# Substitutions in a minibinder against a cyanobacterial ArsR-type protein

The binder covers a mostly helical surface of an HTH arsR-type domain-containing protein from Cyanophyceae, where nonpolar side chains lie among charged and polar ones. All structures and outcomes described here come from computational prediction, not measurement.

Target sequence: MQQPTAIPASSGPLQNQQATLLLKALADPHRQRILLCLASGERCVCELTGALNLAQSKLSFHLRVLKESGLLADRQSGRWIYYRLQPDAIEALQHWLGELREQCGTAAKPCQD

Starting minibinder, 66 residues: SEMFRRFVARFEELAAQGDVEGLLDTMDDFLDAAEEYDGDPDFRRANRRGFDLFFRVLAEFKRENQ

Computed backbone of the complex, before any changes:
């Protein structure tokens, strides 16, 4: 069997610490608004500032939290920084939640006497 | 300014513990509490300290958990 040399697949099960970081990144109303603005496509920082009416330092922090969680990627074009949603991170979280949902209908085993 | 000093002390405490989740929660609280102070030099200094500590500890956390 060949040793893996690639980055771990993002479509596999989330590790507990990665799931915690993604959930923490989503748990802020400002970060939720940022994600909604990016749901229809890539945006530059200036568009996000105007749309969200957030102080620059606050926006910068939230964007970096989202980037470091894996939810966003950035690219620089000239002096402009563009952000986009990363579907792999969203798909991984959907899968993690889906596993919880698949277990909801399972009846408990009766307690032993 | 007492609010800012308190937050910086908390950032440093959590950073020494390597507590990435606590740092994120505290930075979120700080930014919400300080919403009106974006141009204040004391806010800017505390904010930069919080940024630096959080992302330094986050990088170490990610490296150690790979």

Each candidate makes one substitution in the binder and is compared with its parent, the best design so far.

## 1. E21->F

The E21->F form of the binder is predicted to grip the target far more tightly. In binder helix 2, glutamate rests against target T20 and K24; phenylalanine keeps these contacts and also reaches target L21. The ring probably buries this nonpolar surface better than a carboxylate can. Binder N65 also gains a backbone hydrogen bond with target Q18. The substitution is carried forward.

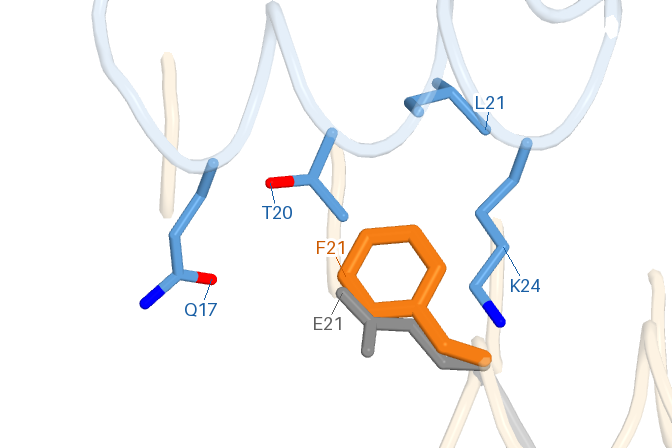
E21->F near target Q17, T20, L21 and K24, with the old side chain gray, the new one orange and target residues blue. The close-ups each come from a single predicted structure, whose polar contacts are dashed; the text follows the consensus of the predictions, so the two can differ.

## 2. F55->E

For F55->E, the predicted consequence is that binding worsens. In binder helix 3, phenylalanine lies across target F61, R64, V65 and E68. Glutamate keeps only R64, with which it forms a salt bridge. The ion pair apparently cannot replace broad aromatic packing, and binder L58 also loses touch with target L21. The binder keeps F55.

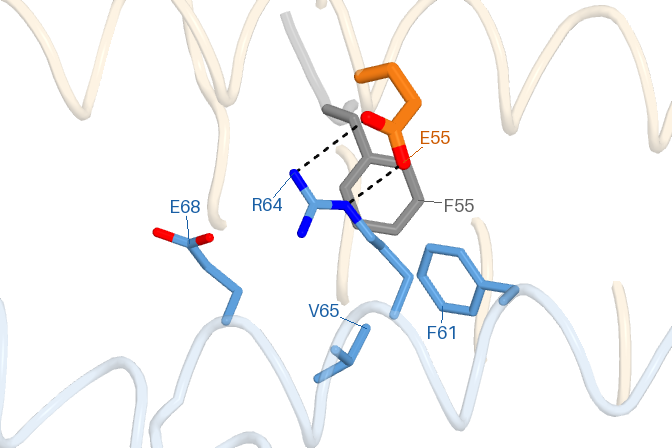
F55->E with target F61, R64, V65 and E68.

## 3. K62->A

The K62->A variant is expected to bind far less tightly than the best design so far. This helix 3 lysine forms a salt bridge with target E68 and a hydrogen bond to its backbone, whereas alanine makes no lasting contact. Losing that polar anchor likely explains the drop, and K62 is retained.

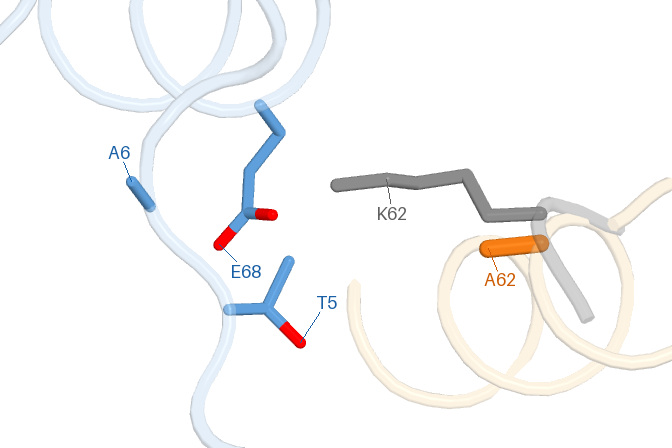
K62->A with target T5, A6 and E68.

## 4. L24->Y

As far as predicted binding goes, L24->Y is strongly detrimental. In binder helix 2, leucine nestles against target K24, F61 and V65; tyrosine loses the contact with F61. Its longer, hydroxyl-bearing side chain may fit this space poorly. Leucine stays.

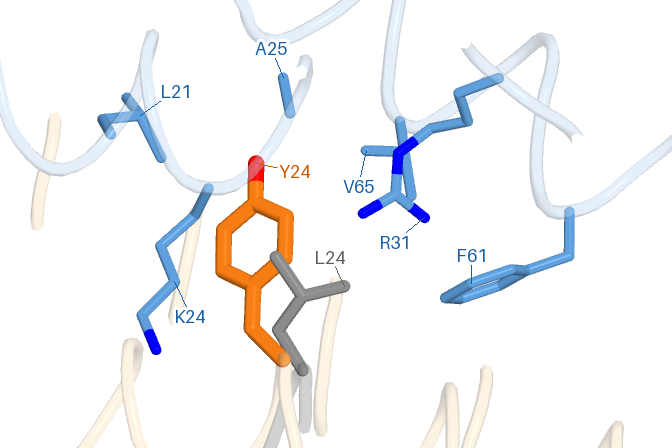
L24->Y among target L21, K24, A25, R31, F61 and V65.

## 5. L58->W

Modelled binding by the L58->W variant trails that of the best design so far. In binder helix 3, leucine contacts target L21 and E68, and tryptophan extends this to S69. The wider reach does not explain the decline, although the bulky indole may fit less comfortably. The candidate is set aside.

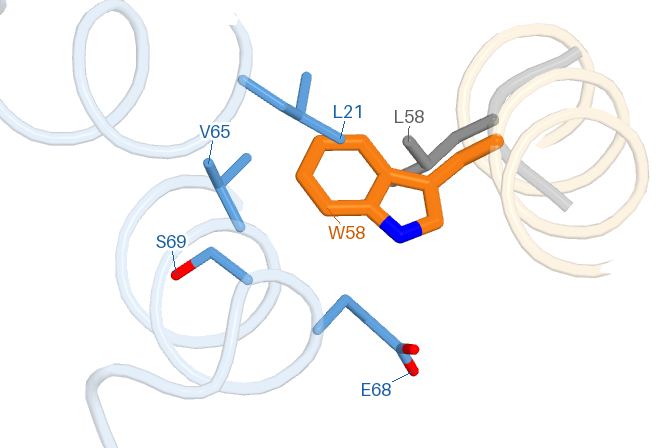
L58->W beside target L21, V65, E68 and S69.

## 6. L58->S

L58->S seems to hurt predicted binding severely. Serine gives up leucine's contact with target L21 and only grazes E68, presumably leaving nonpolar surface uncovered. Together with the tryptophan result, this suggests that the position suits a medium-sized hydrophobic side chain. The binder keeps L58.

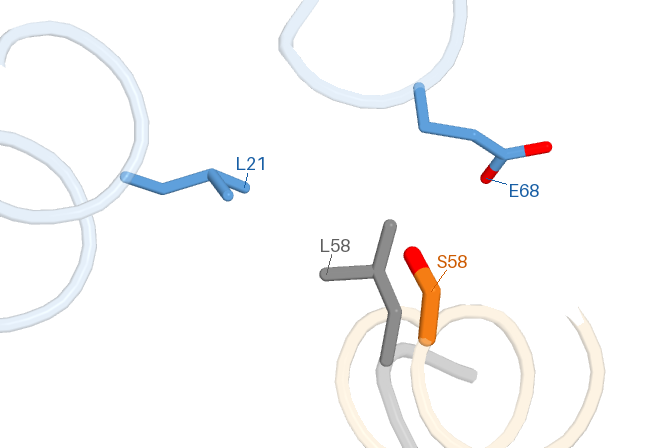
L58->S beside target L21 and E68.

## 7. F21->D

The F21->D form is computed to hold the target far less tightly. Aspartate touches target K24 but loses T20 and L21, and the hydrogen bond between binder N65 and target Q18 disappears. Like the original glutamate, it seems a poor cover for this patch despite the nearby lysine. F21 remains.

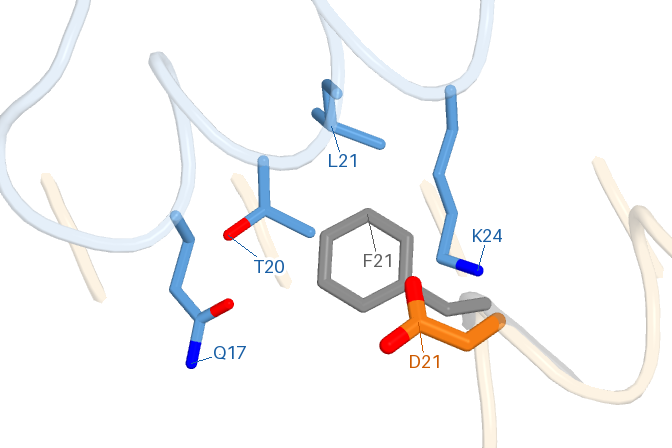
F21->D with target Q17, T20, L21 and K24.

## 8. D28->Y

With D28->Y, predicted binding worsens sharply. Binder D28, in helix 2, forms a salt bridge with target R31 while lying near the like-charged target D28. The tyrosine variant cannot be placed reliably on the target, so its contacts are unknown. The lost ion pair or the added bulk may outweigh any relief from repulsion. Aspartate is kept.

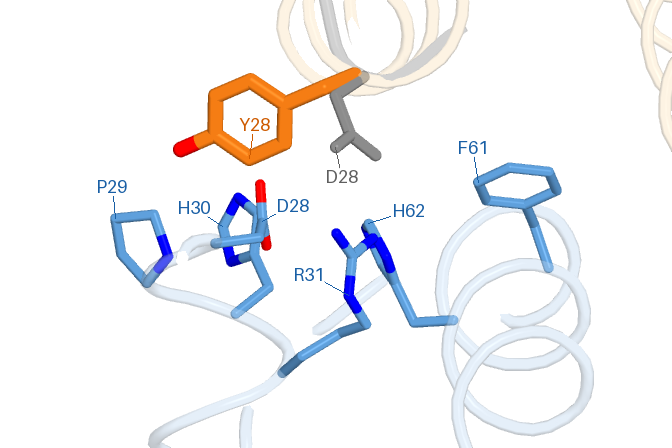
D28->Y, laid onto the earlier design's pose, near target D28, H30, R31, F61 and H62.

## 9. D38->L

The D38->L variant should, by prediction, bind much less tightly than the best design so far. From a binder loop, aspartate touches target A55 and hydrogen-bonds to S57. A leucine side chain cannot make that bond, a plausible cause, though the variant yields no dependable bound arrangement to inspect. D38 stays.

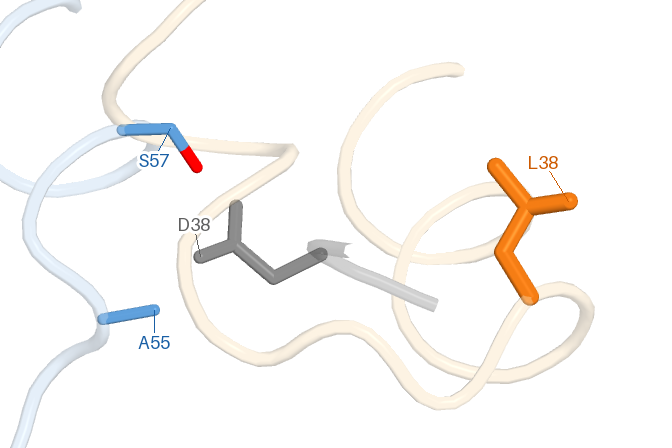
D38->L, laid onto the earlier design's pose, near target A55 and S57.

## 10. L24->V

For modelled binding, L24->V is highly detrimental. Leucine bridges target K24, F61 and V65, whereas with valine the binder's placement becomes uncertain. Valine is shorter and less favorable in a helix. Since tyrosine also fares badly, leucine's particular shape probably matters, and it is retained.

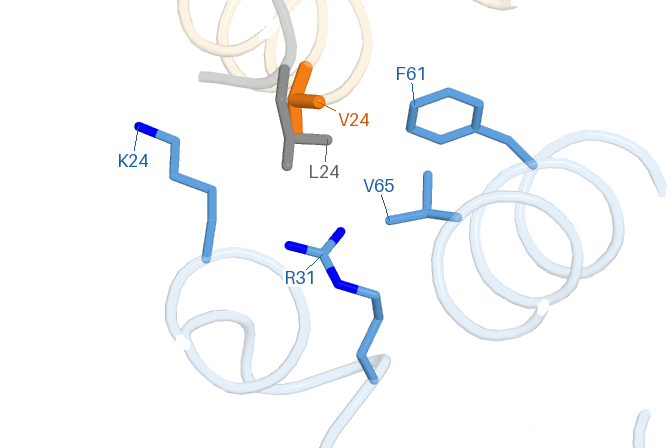
L24->V with target K24, R31, F61 and V65.

## 11. D25->V

Predicted binding by the D25->V variant resembles that of the best design so far. The helix 2 aspartate forms a salt bridge with target K24, while valine has no persistent partner. This ion pair appears dispensable, perhaps because water competes for both charges. The substitution is not carried forward.

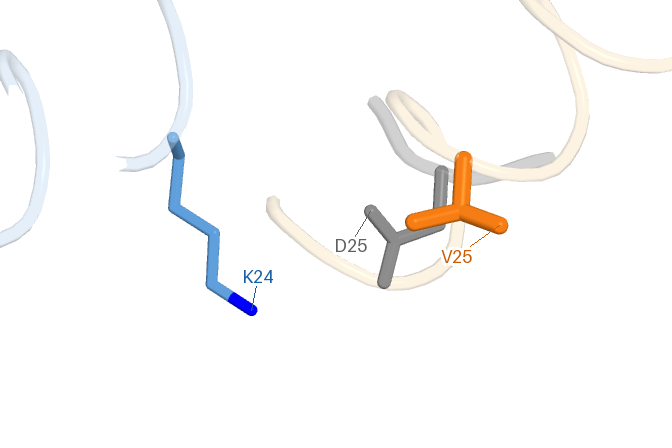
D25->V beside target K24.

## 12. F51->E

F51->E seems to help predicted binding. In binder helix 3, phenylalanine contacts target F61 and R64; glutamate keeps only F61, while binder F43 comes to rest against target S57. These contacts do not clearly explain the gain. A negative charge may suit the nearby basic residues of the target, although E51 forms no salt bridge. This candidate becomes the best design so far.

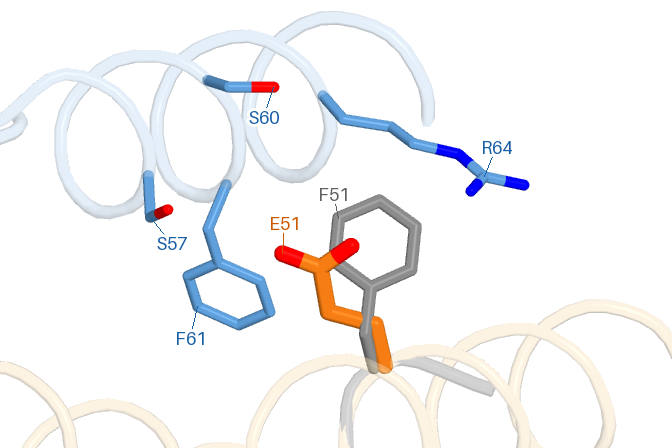
F51->E with target S57, S60, F61 and R64.

## 13. F21->R

The F21->R form is predicted to grip the target less tightly. Arginine retains target T20 but loses L21 and K24, and the lysine's positive charge may repel it. Both acidic and basic residues thus fall short of phenylalanine, which points to nonpolar packing as the useful property here. F21 is kept.

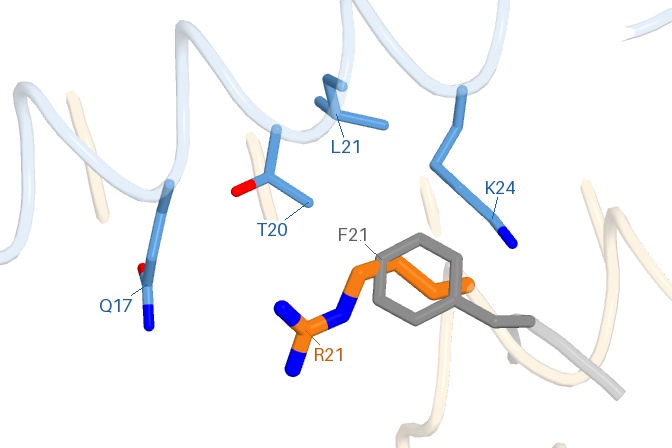
F21->R with target Q17, T20, L21 and K24.

## 14. L31->F

With L31->F, computed binding holds. In binder helix 2, leucine lies against target K58 and F61, and phenylalanine adds S57. Binder E35 gains contacts with target A55 and K58, while binder F43 loses target S57. These changes may offset one another, and L31 stays.

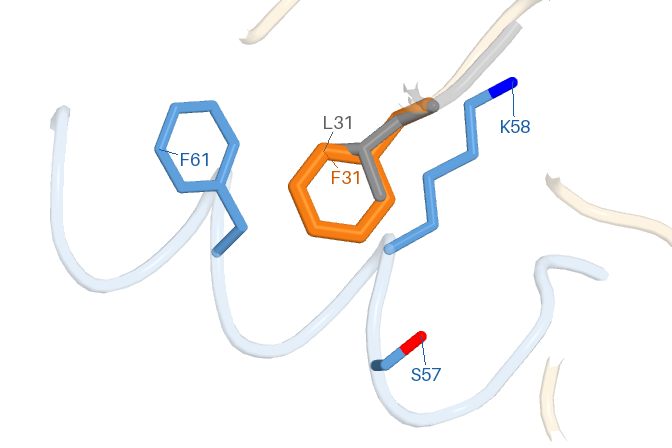
L31->F beside target S57, K58 and F61.

## 15. F55->N

The F55->N variant is expected to bind less tightly than the best design so far. Asparagine merely brushes target R64, giving up the ring's contacts with target F61, V65 and E68. As with glutamate, a smaller polar side chain seems unable to span this surface. F55 is retained.

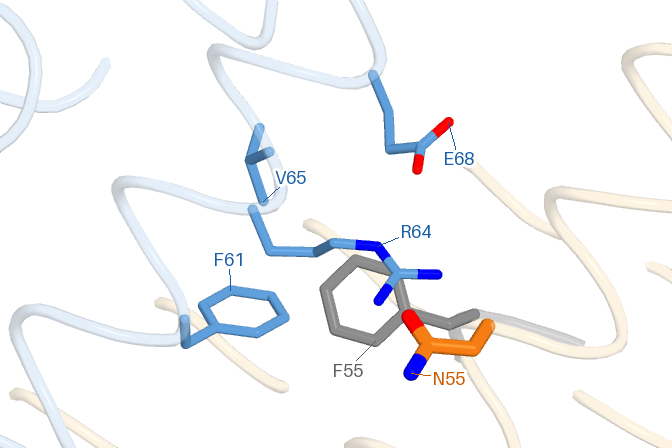
F55->N with target F61, R64, V65 and E68.

## 16. A33->E

As far as predicted binding goes, A33->E is neutral. Neither alanine nor glutamate at this helix 2 position makes a sustained contact with the target, which probably explains why the added charge matters little. The substitution is not adopted.

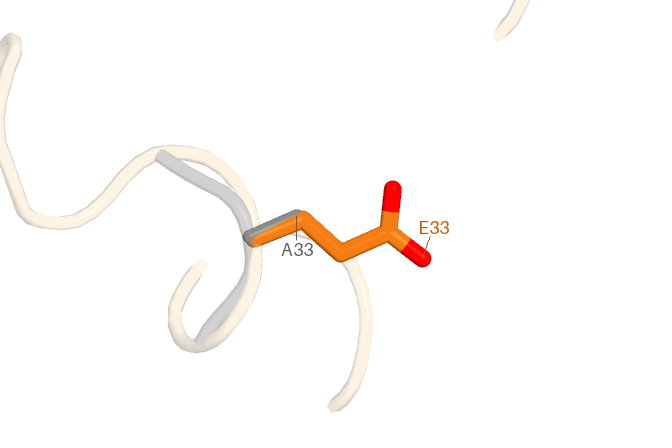
A33->E, with no target residue close enough to be drawn.

## The best design and what the predictions favor

The best design overall carries E21->F + F51->E. It is predicted to bind far better than the starting design, and its interface is modelled with confidence.

Final sequence: SEMFRRFVARFEELAAQGDVFGLLDTMDDFLDAAEEYDGDPDFRRANRRGEDLFFRVLAEFKRENQ

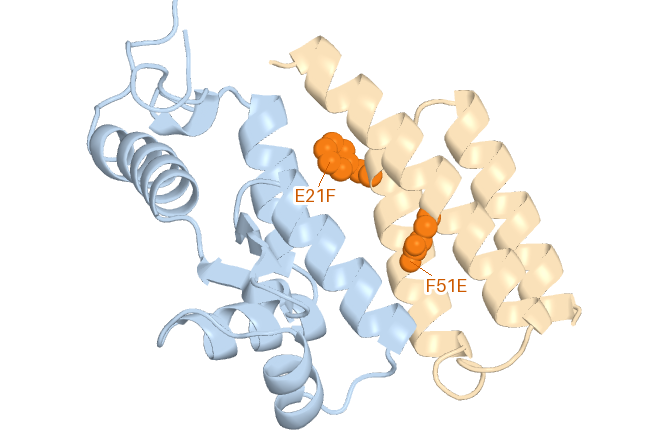
The final complex, with the target pale blue, the binder pale orange and the side chains from E21->F + F51->E as orange spheres.

The predictions favor a binder that covers target L21, F61 and V65 with well-fitted nonpolar side chains: phenylalanine at binder positions 21 and 55, and leucine at 24 and 58. Around these, they favor binder K62 paired with target E68, binder D28 with target R31, and binder D38 with target S57. Binder position 51 does better with glutamate than with phenylalanine, while positions 25, 31 and 33 tolerate the substitution tried at each.

The changes to avoid, according to the predictions, are charged or polar residues at binder positions 21 and 55, larger or smaller replacements for the leucines at 24 and 58, and removal of the charged side chains at 28, 38 and 62.